# Designing a minibinder against RsfS

The target is the ribosomal silencing factor RsfS from Gammaproteobacteria.

Target sequence: MLPDQLQHFVADKADDMKAADIVTLDVRNKSSITDFMVLCTGNSKRHVSSIAEHVADEALAANVRSLGMEGQNEGEWVVLDLGDVMLHVMQDDQRQLYELEKLWN

Starting binder sequence: MSTMLERVQNIIAFLRRALRRARSRSISSRIAAFMIEILRAFFQQFKNDLEEKIHENKEEVDPEEIEEISKLFEEIQELLDEIEDIIRER

Co-folded model of the target and the binder:
């Protein structure tokens, strides 16, 4: 799956789980590690973790294996590494605290 | 200013957990490296914004609060450097 297709796929699957404020950032000219960040918000620690787990499960079903997931036990800020896309799922207070979408305007 | 201290303290708590996971090799090197990129950028922007607010509002800035924030910024840099060193050696 091409990076641009993957970022749309990730956003779509996060939306299936009712994630809020879904934003995709193109970081190809700003990061040496990944091509896109997808940011979204869950309404609880469990919801945050469930969004990330759902996206990982759907990606695997589409033959995209995750390279790692961090933070799923705490549910405060969960990162899912799909290679060309990294999904970041946070609760609203963490989302506003870090304001990640403003870093690489 | 208290909201700003809370933000900095939350960042430190997050970094201490990340350091513990990096030391135990329980964190993905790729995720850790990317989060360090993000947090260095965020921290630099946050610091710049704080310095601008202090410059514009010097009259009511508590010197003790500024000193506390400066110490916390130093701790953040040390934590980021330490985590980066660990993941680069893996």
């Amino acid at each position: 799956m091409l990076p641009d297709q993957l970022q749309h796929f990730v956003a779509d699957k996060a939306d299936d789980m009712k994630a809020a404020d879904i934003v995709t950032l193109d970081v190809r000219n700003k990061s040496s590690i990944t091509d896109f960040m997808v940011l979204c918000t869950g309404n609880s620690k469990r919801h945050v973790s469930s969004i990330a787990e759902h996206v990982a499960d759907e990606a695997l079903a589409a033959n995209v294996r995750s390279l790692g997931m961090e933070g799923q036990n705490e549910g405060e800020w969960v990162v899912l590494d799909l290679g060309d896309v990294m999904l970041h799922v946070m609760q609203d207070d963490q989302r506003q605290l870090y304001e990640l979408e403003k870093l690489w305007n | 200013m208290s909201t700003m201290l809370e933000r900095v303290q939350n960042i430190i708590a997050f970094l201490r957990r990340a350091l513990r996971r990096a030391r135990s090799r329980s964190i993905s090197s790729r995720i850790a490296a990317f989060m360090i990129e993000i947090l260095r950028a965020f921290f630099q922007q946050f610091k710049n914004d704080l310095e601008e607010k202090i410059h514009e509002n010097k009259e009511e800035v508590d010197p003790e609060e500024i000193e506390e924030i400066s110490k916390l910024f130093e701790e953040i840099q040390e934590l980021l450097d330490e985590i980066e060193d660990i993941i680069r050696e893996r």

All structures and binding effects described here are computed predictions, not measurements.

## The binder's helices and the target's C-terminal end

The first variant is Asn10Gly, in the binder's first helix, where Asn10 only grazes target Leu97. The replacement is predicted to be harmless but brings no gain, so the starting design remains the reference, the best design so far on which each variant is built. Glycine brushes target Leu97 and Tyr98, and the asparagine side chain probably contributes little.

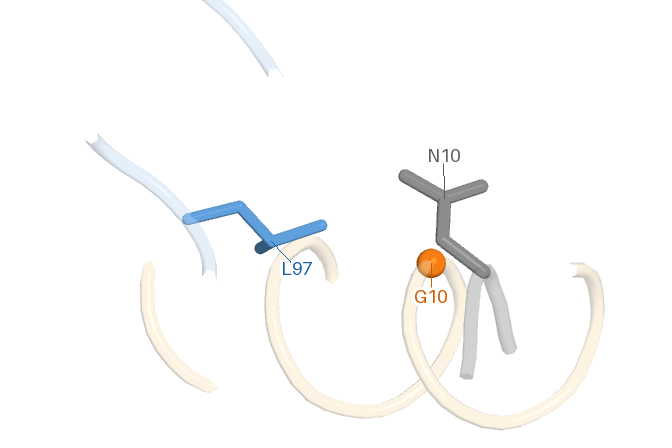
Asn10Gly beside target Leu97, with the old side chain in gray, the new one in orange and the target in blue. Each close-up shows one of several predicted models, with close polar atoms joined by dashes; the text follows the consensus of the predictions, so the two can differ.

In the second helix, Ala41Leu enlarges a residue resting on target Leu103. Predicted binding is about the same, and alanine stays. Leucine also reaches target Trp104, but binder Phe34 loses that contact, so the two effects may cancel.

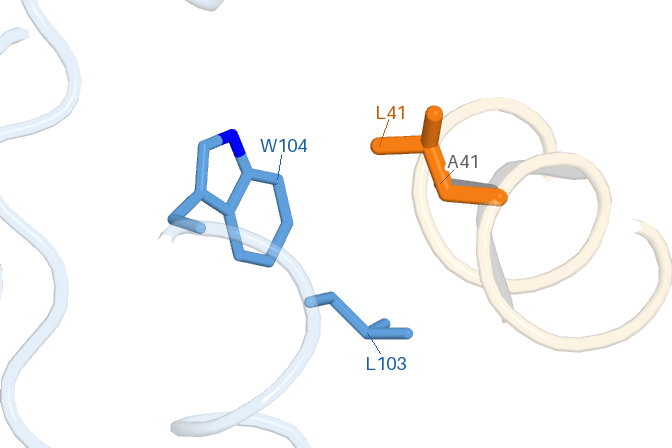
Ala41Leu with target Leu103 and Trp104.

Next door, Phe42Ile replaces a ring lying against target Tyr98 and Leu103. This is a predicted gain and becomes the reference. Isoleucine keeps both partners and adds target Leu100, suggesting that a compact, branched side chain fits this hydrophobic patch better.

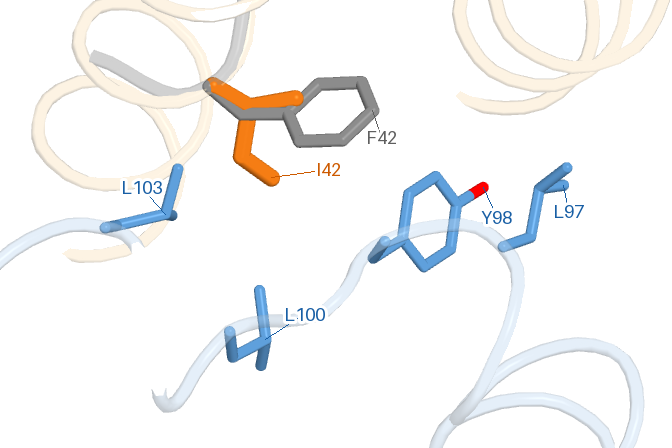
Phe42Ile with target Leu97, Tyr98, Leu100 and Leu103.

Ile38Lys puts a charge where the binder meets target Met37 and Trp104. It is predicted to be harmful and is dropped. No reliable bound arrangement emerges, plausibly because burying lysine among nonpolar groups strips away its water without offering an opposite charge.

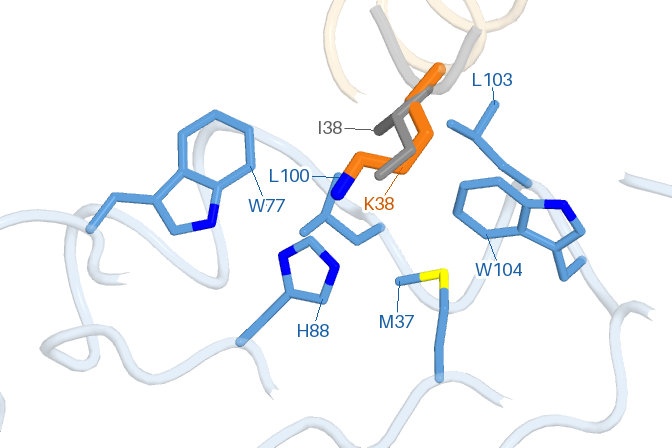
Ile38Lys amid target residues including Met37, Trp77 and Trp104.

## The target's sheet and its surroundings

Arg30Lys + Ile42Asp alters two sites on the second helix. Arg30 forms a salt bridge with target Asp81, hydrogen-bonds to the target backbone at Ile33 and Gly83, and leans on target Leu67 and Met86, while Ile42 occupies its hydrophobic patch. The result is a large predicted loss, and neither replacement is kept. There is no dependable model of this complex. Lysine cannot reproduce arginine's spread of hydrogen bonds, and aspartate is ill suited to an oily surface, so either or both could be responsible.

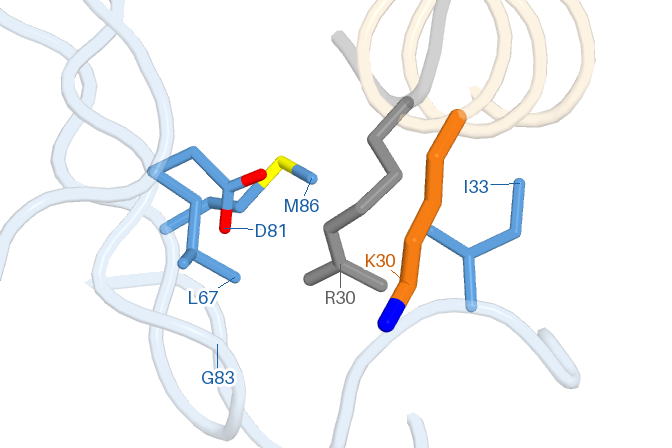
Arg30Lys laid onto the earlier design's pose, with target Ile33, Leu67, Asp81, Gly83 and Met86.

Phe34His changes a ring surrounded by target Ser31, Ile33, Thr34, Met37, Met86, His88 and Trp104. The variant is predicted to be helpful and takes over as the reference. Histidine retains target Ile33, Met37, Met86 and His88 as neighbours and adds a hydrogen bond to the last. Nearby, binder Ala33 settles against target Ile33, and binder Glu37 hydrogen-bonds to target Ser32. A smaller ring with a polar partner seems to be worth more here than broader packing.

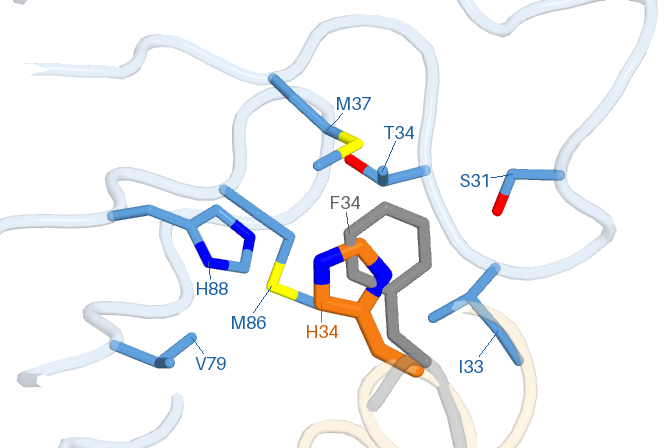
Phe34His among target residues including Ile33, Met37, Met86 and His88.

Arg7Gln + Ala33Lys involves both helices. Arg7 lies on target Leu97, hydrogen-bonds to its backbone and pairs with target Glu99, while Ala33 touches target Ile33. The pair is predicted to be harmless, leaving the reference unchanged. Both new residues keep the packing, but the polar links at position 7 disappear, which suggests they matter little.

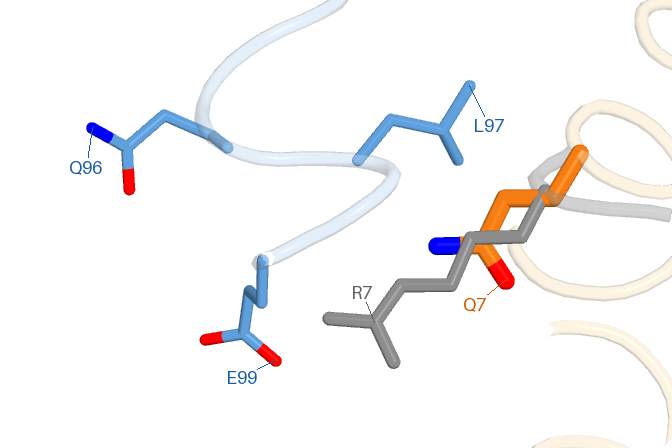
Arg7Gln with target Gln96, Leu97 and Glu99.

Arg30Leu puts a hydrocarbon side chain in place of the arginine that contacts target Leu67, Asp81 and the Gly83 backbone. The predicted loss is large, so arginine stays. The binder can no longer be placed on the target with confidence. Leucine's side chain forms neither salt bridges nor hydrogen bonds, so this lone replacement points to Arg30 as a polar anchor.

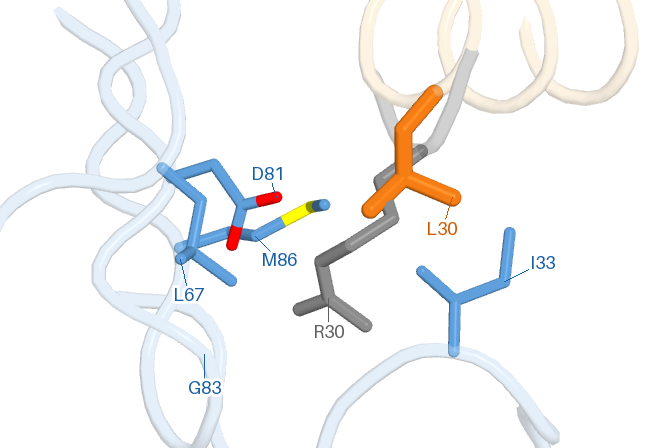
Arg30Leu with target Ile33, Leu67, Asp81, Gly83 and Met86.

Leu39Phe introduces a ring at a position touching target Trp77. A predicted gain makes this the new reference. Phenylalanine spans target Trp77 and Tyr98, and this aromatic packing apparently outweighs the contacts that lapse: binder Arg17, Met35 and Ile42 let go of target Glu76, Val79 and Leu100, respectively.

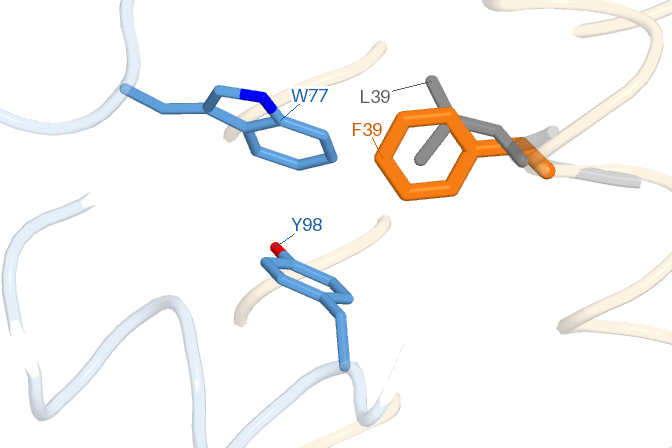
Leu39Phe with target Trp77 and Tyr98.

One turn along, Ile42Ser places a small polar group where isoleucine meets target Tyr98 and Leu103. It is predicted to be harmful, and isoleucine is retained. Serine hardly reaches target Leu103. Binder Arg7 and Asn10 pick up contacts with target Tyr98, but these seem unable to make up for the missing hydrophobic bulk.

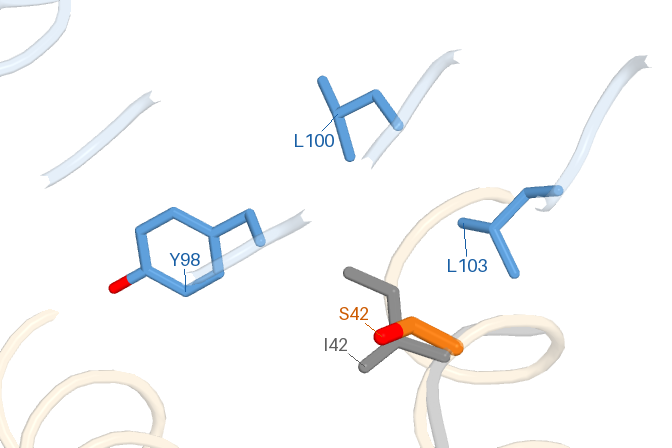
Ile42Ser with target Tyr98, Leu100 and Leu103.

Arg30His + Ala41Val changes the arginine held by target Asp81 and the backbone of target Ile33 and Gly83, along with an alanine now touching target Leu103 and Trp104. The combination gives a predicted loss and is set aside. Valine keeps alanine's partners. Histidine hydrogen-bonds to target Asp81 and the Ile33 backbone, but lacks the salt bridge and the Gly83 link, making this shorter, mostly uncharged residue the likelier cause.

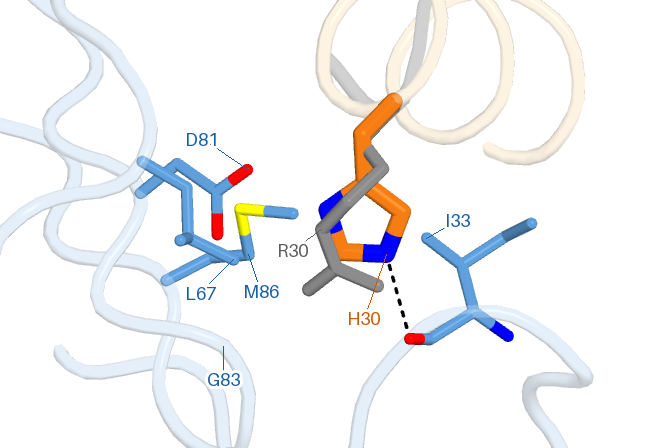
Arg30His with target Ile33, Leu67, Asp81, Gly83 and Met86.

Arg7Glu reverses the charge of the residue that engages target Leu97 and Glu99. Predicted binding is essentially unchanged, and the reference stands. Glutamate preserves only the packing on target Leu97, as glutamine does, strengthening the inference that this salt bridge is dispensable.

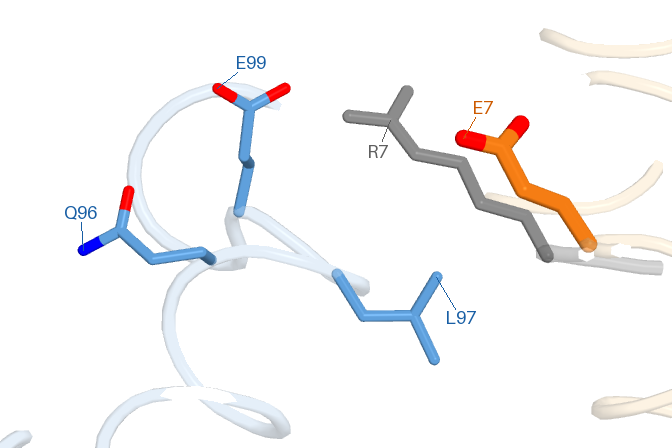
Arg7Glu with target Gln96, Leu97 and Glu99.

His34Val + Arg88Ala replaces the ring that hydrogen-bonds to target His88, plus a residue near the binder's end with no lasting target contact. Together they are predicted to be harmful and are not carried forward. Valine touches target Ile33 and Met86 but misses Met37 and His88. Since binder Ala88 also has no steady partner, position 34 probably accounts for the loss.

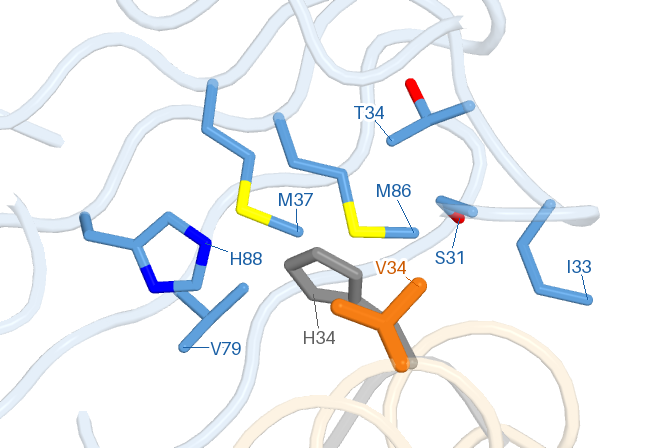
His34Val among target residues including Ile33, Met37, Met86 and His88.

Arg21His + His34Met changes the same ring together with a first-helix arginine that forms a salt bridge with target Glu70. The outcome is a predicted loss, so both reference residues remain. His21 merely skims target Glu74, while methionine, like valine, holds only target Ile33 and Met86. Each site gives up a polar interaction, and their shares of the loss cannot be separated.

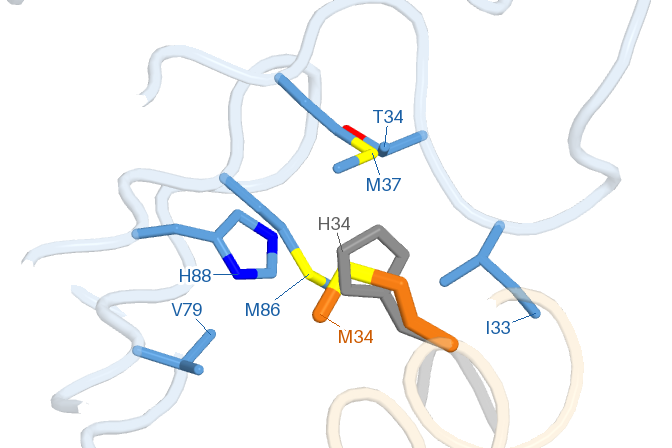
His34Met among target residues including Ile33, Met37, Met86 and His88.

## The loops and the edges of the interface

Ser26Arg sits in the loop between the binder's first two helices, where serine lightly contacts target Glu70. The replacement is predicted to be harmless and is not adopted. Arginine finds no stable partner, a reminder that a nearby opposite charge does not guarantee a salt bridge.

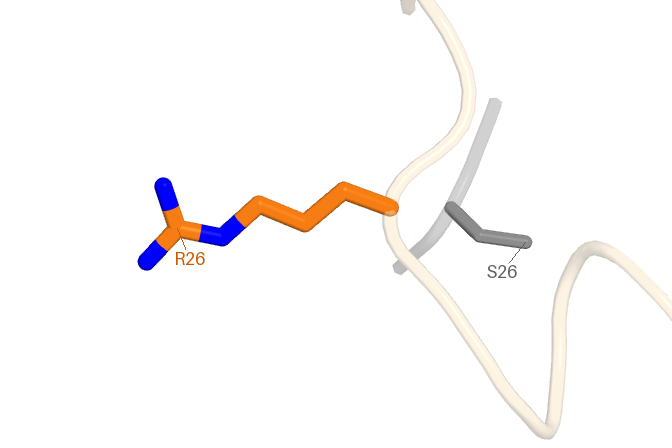
Ser26Arg, with no target residue close enough to be drawn.

Glu37Pro + Gln45Met replaces a glutamate that hydrogen-bonds to Ser31 and Ser32 in a target loop, and a glutamine that just reaches target Leu103. This variant is predicted to be harmful and is discarded. Proline has no steady target contact, and methionine only brushes target Tyr98, Glu99, Lys102 and Leu103. Contacts shift elsewhere too: binder Arg17 regains target Glu76, but binder His34 and Phe39 lose their packing on target His88 and Tyr98, respectively. The missing serine bonds and proline's tendency to distort helices are plausible causes, though neither replacement is tested alone.

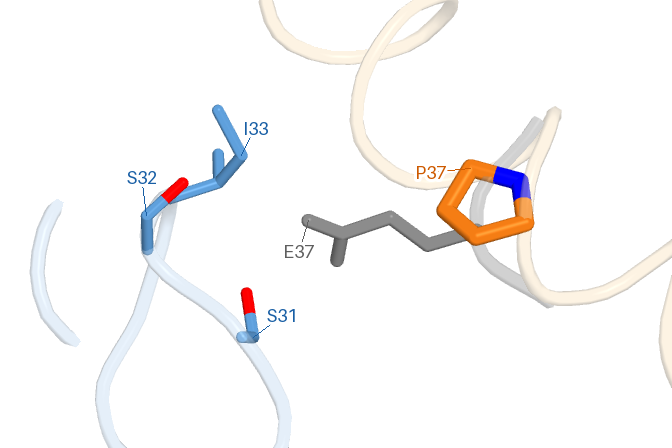
Glu37Pro with target Ser31, Ser32 and Ile33.

Ile11Ser + Ile27Val shrinks a first-helix residue that now only grazes target Tyr98, and a loop residue resting on target Glu70. The pair yields a predicted gain and joins the reference. Both new residues keep those contacts, and binder Asn10 adds a backbone hydrogen bond to target Tyr98. That bond also appears in variants with predicted losses, so the contacts do not explain the gain, and neither replacement can be credited alone.

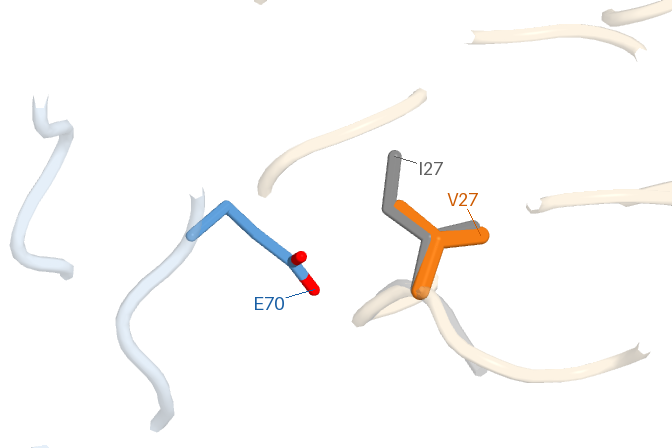
Ile27Val with target Glu70.

## The whole interface

The best design overall is Ile11Ser + Ile27Val + Phe34His + Leu39Phe + Phe42Ile. It shows a large predicted gain over the start, and its interface is modelled with confidence.

Final binder sequence: MSTMLERVQNSIAFLRRALRRARSRSVSSRIAAHMIEIFRAIFQQFKNDLEEKIHENKEEVDPEEIEEISKLFEEIQELLDEIEDIIRER

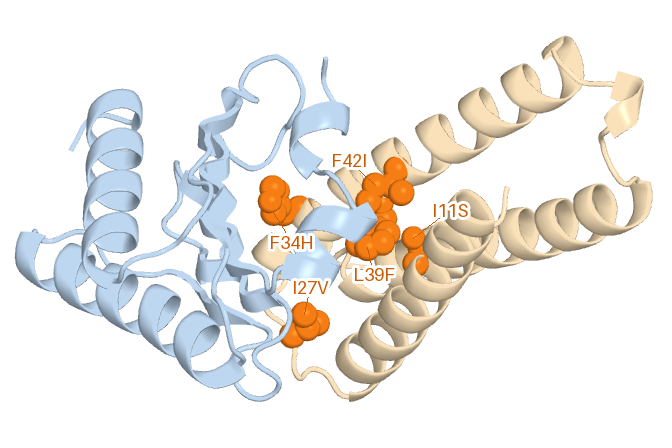
The final complex, with the target in pale blue, the binder in pale orange and side chains that differ from the start as orange spheres.

The predictions favor a binder whose second helix combines well-placed polar groups with a hydrophobic stretch. On the polar side, they prefer arginine at position 30 for target Asp81 and the nearby backbone, and histidine at 34 for target His88. Glutamate at 37 appears to suit target Ser31 and Ser32, although that evidence comes from a paired replacement.

In the hydrophobic stretch, they favor isoleucine at 38 against target Met37, phenylalanine at 39 across target Trp77 and Tyr98, and isoleucine at 42 against target Tyr98 and Leu103. Elsewhere on the binder, Ser11 and Val27 are favored as a pair, while positions 7, 10, 26, 33 and 41 each accept a replacement with little predicted effect.

The predictions argue against giving up Arg30, putting charged or small polar residues at 38 or 42 and, less certainly, removing the ring at 34 or placing proline at 37.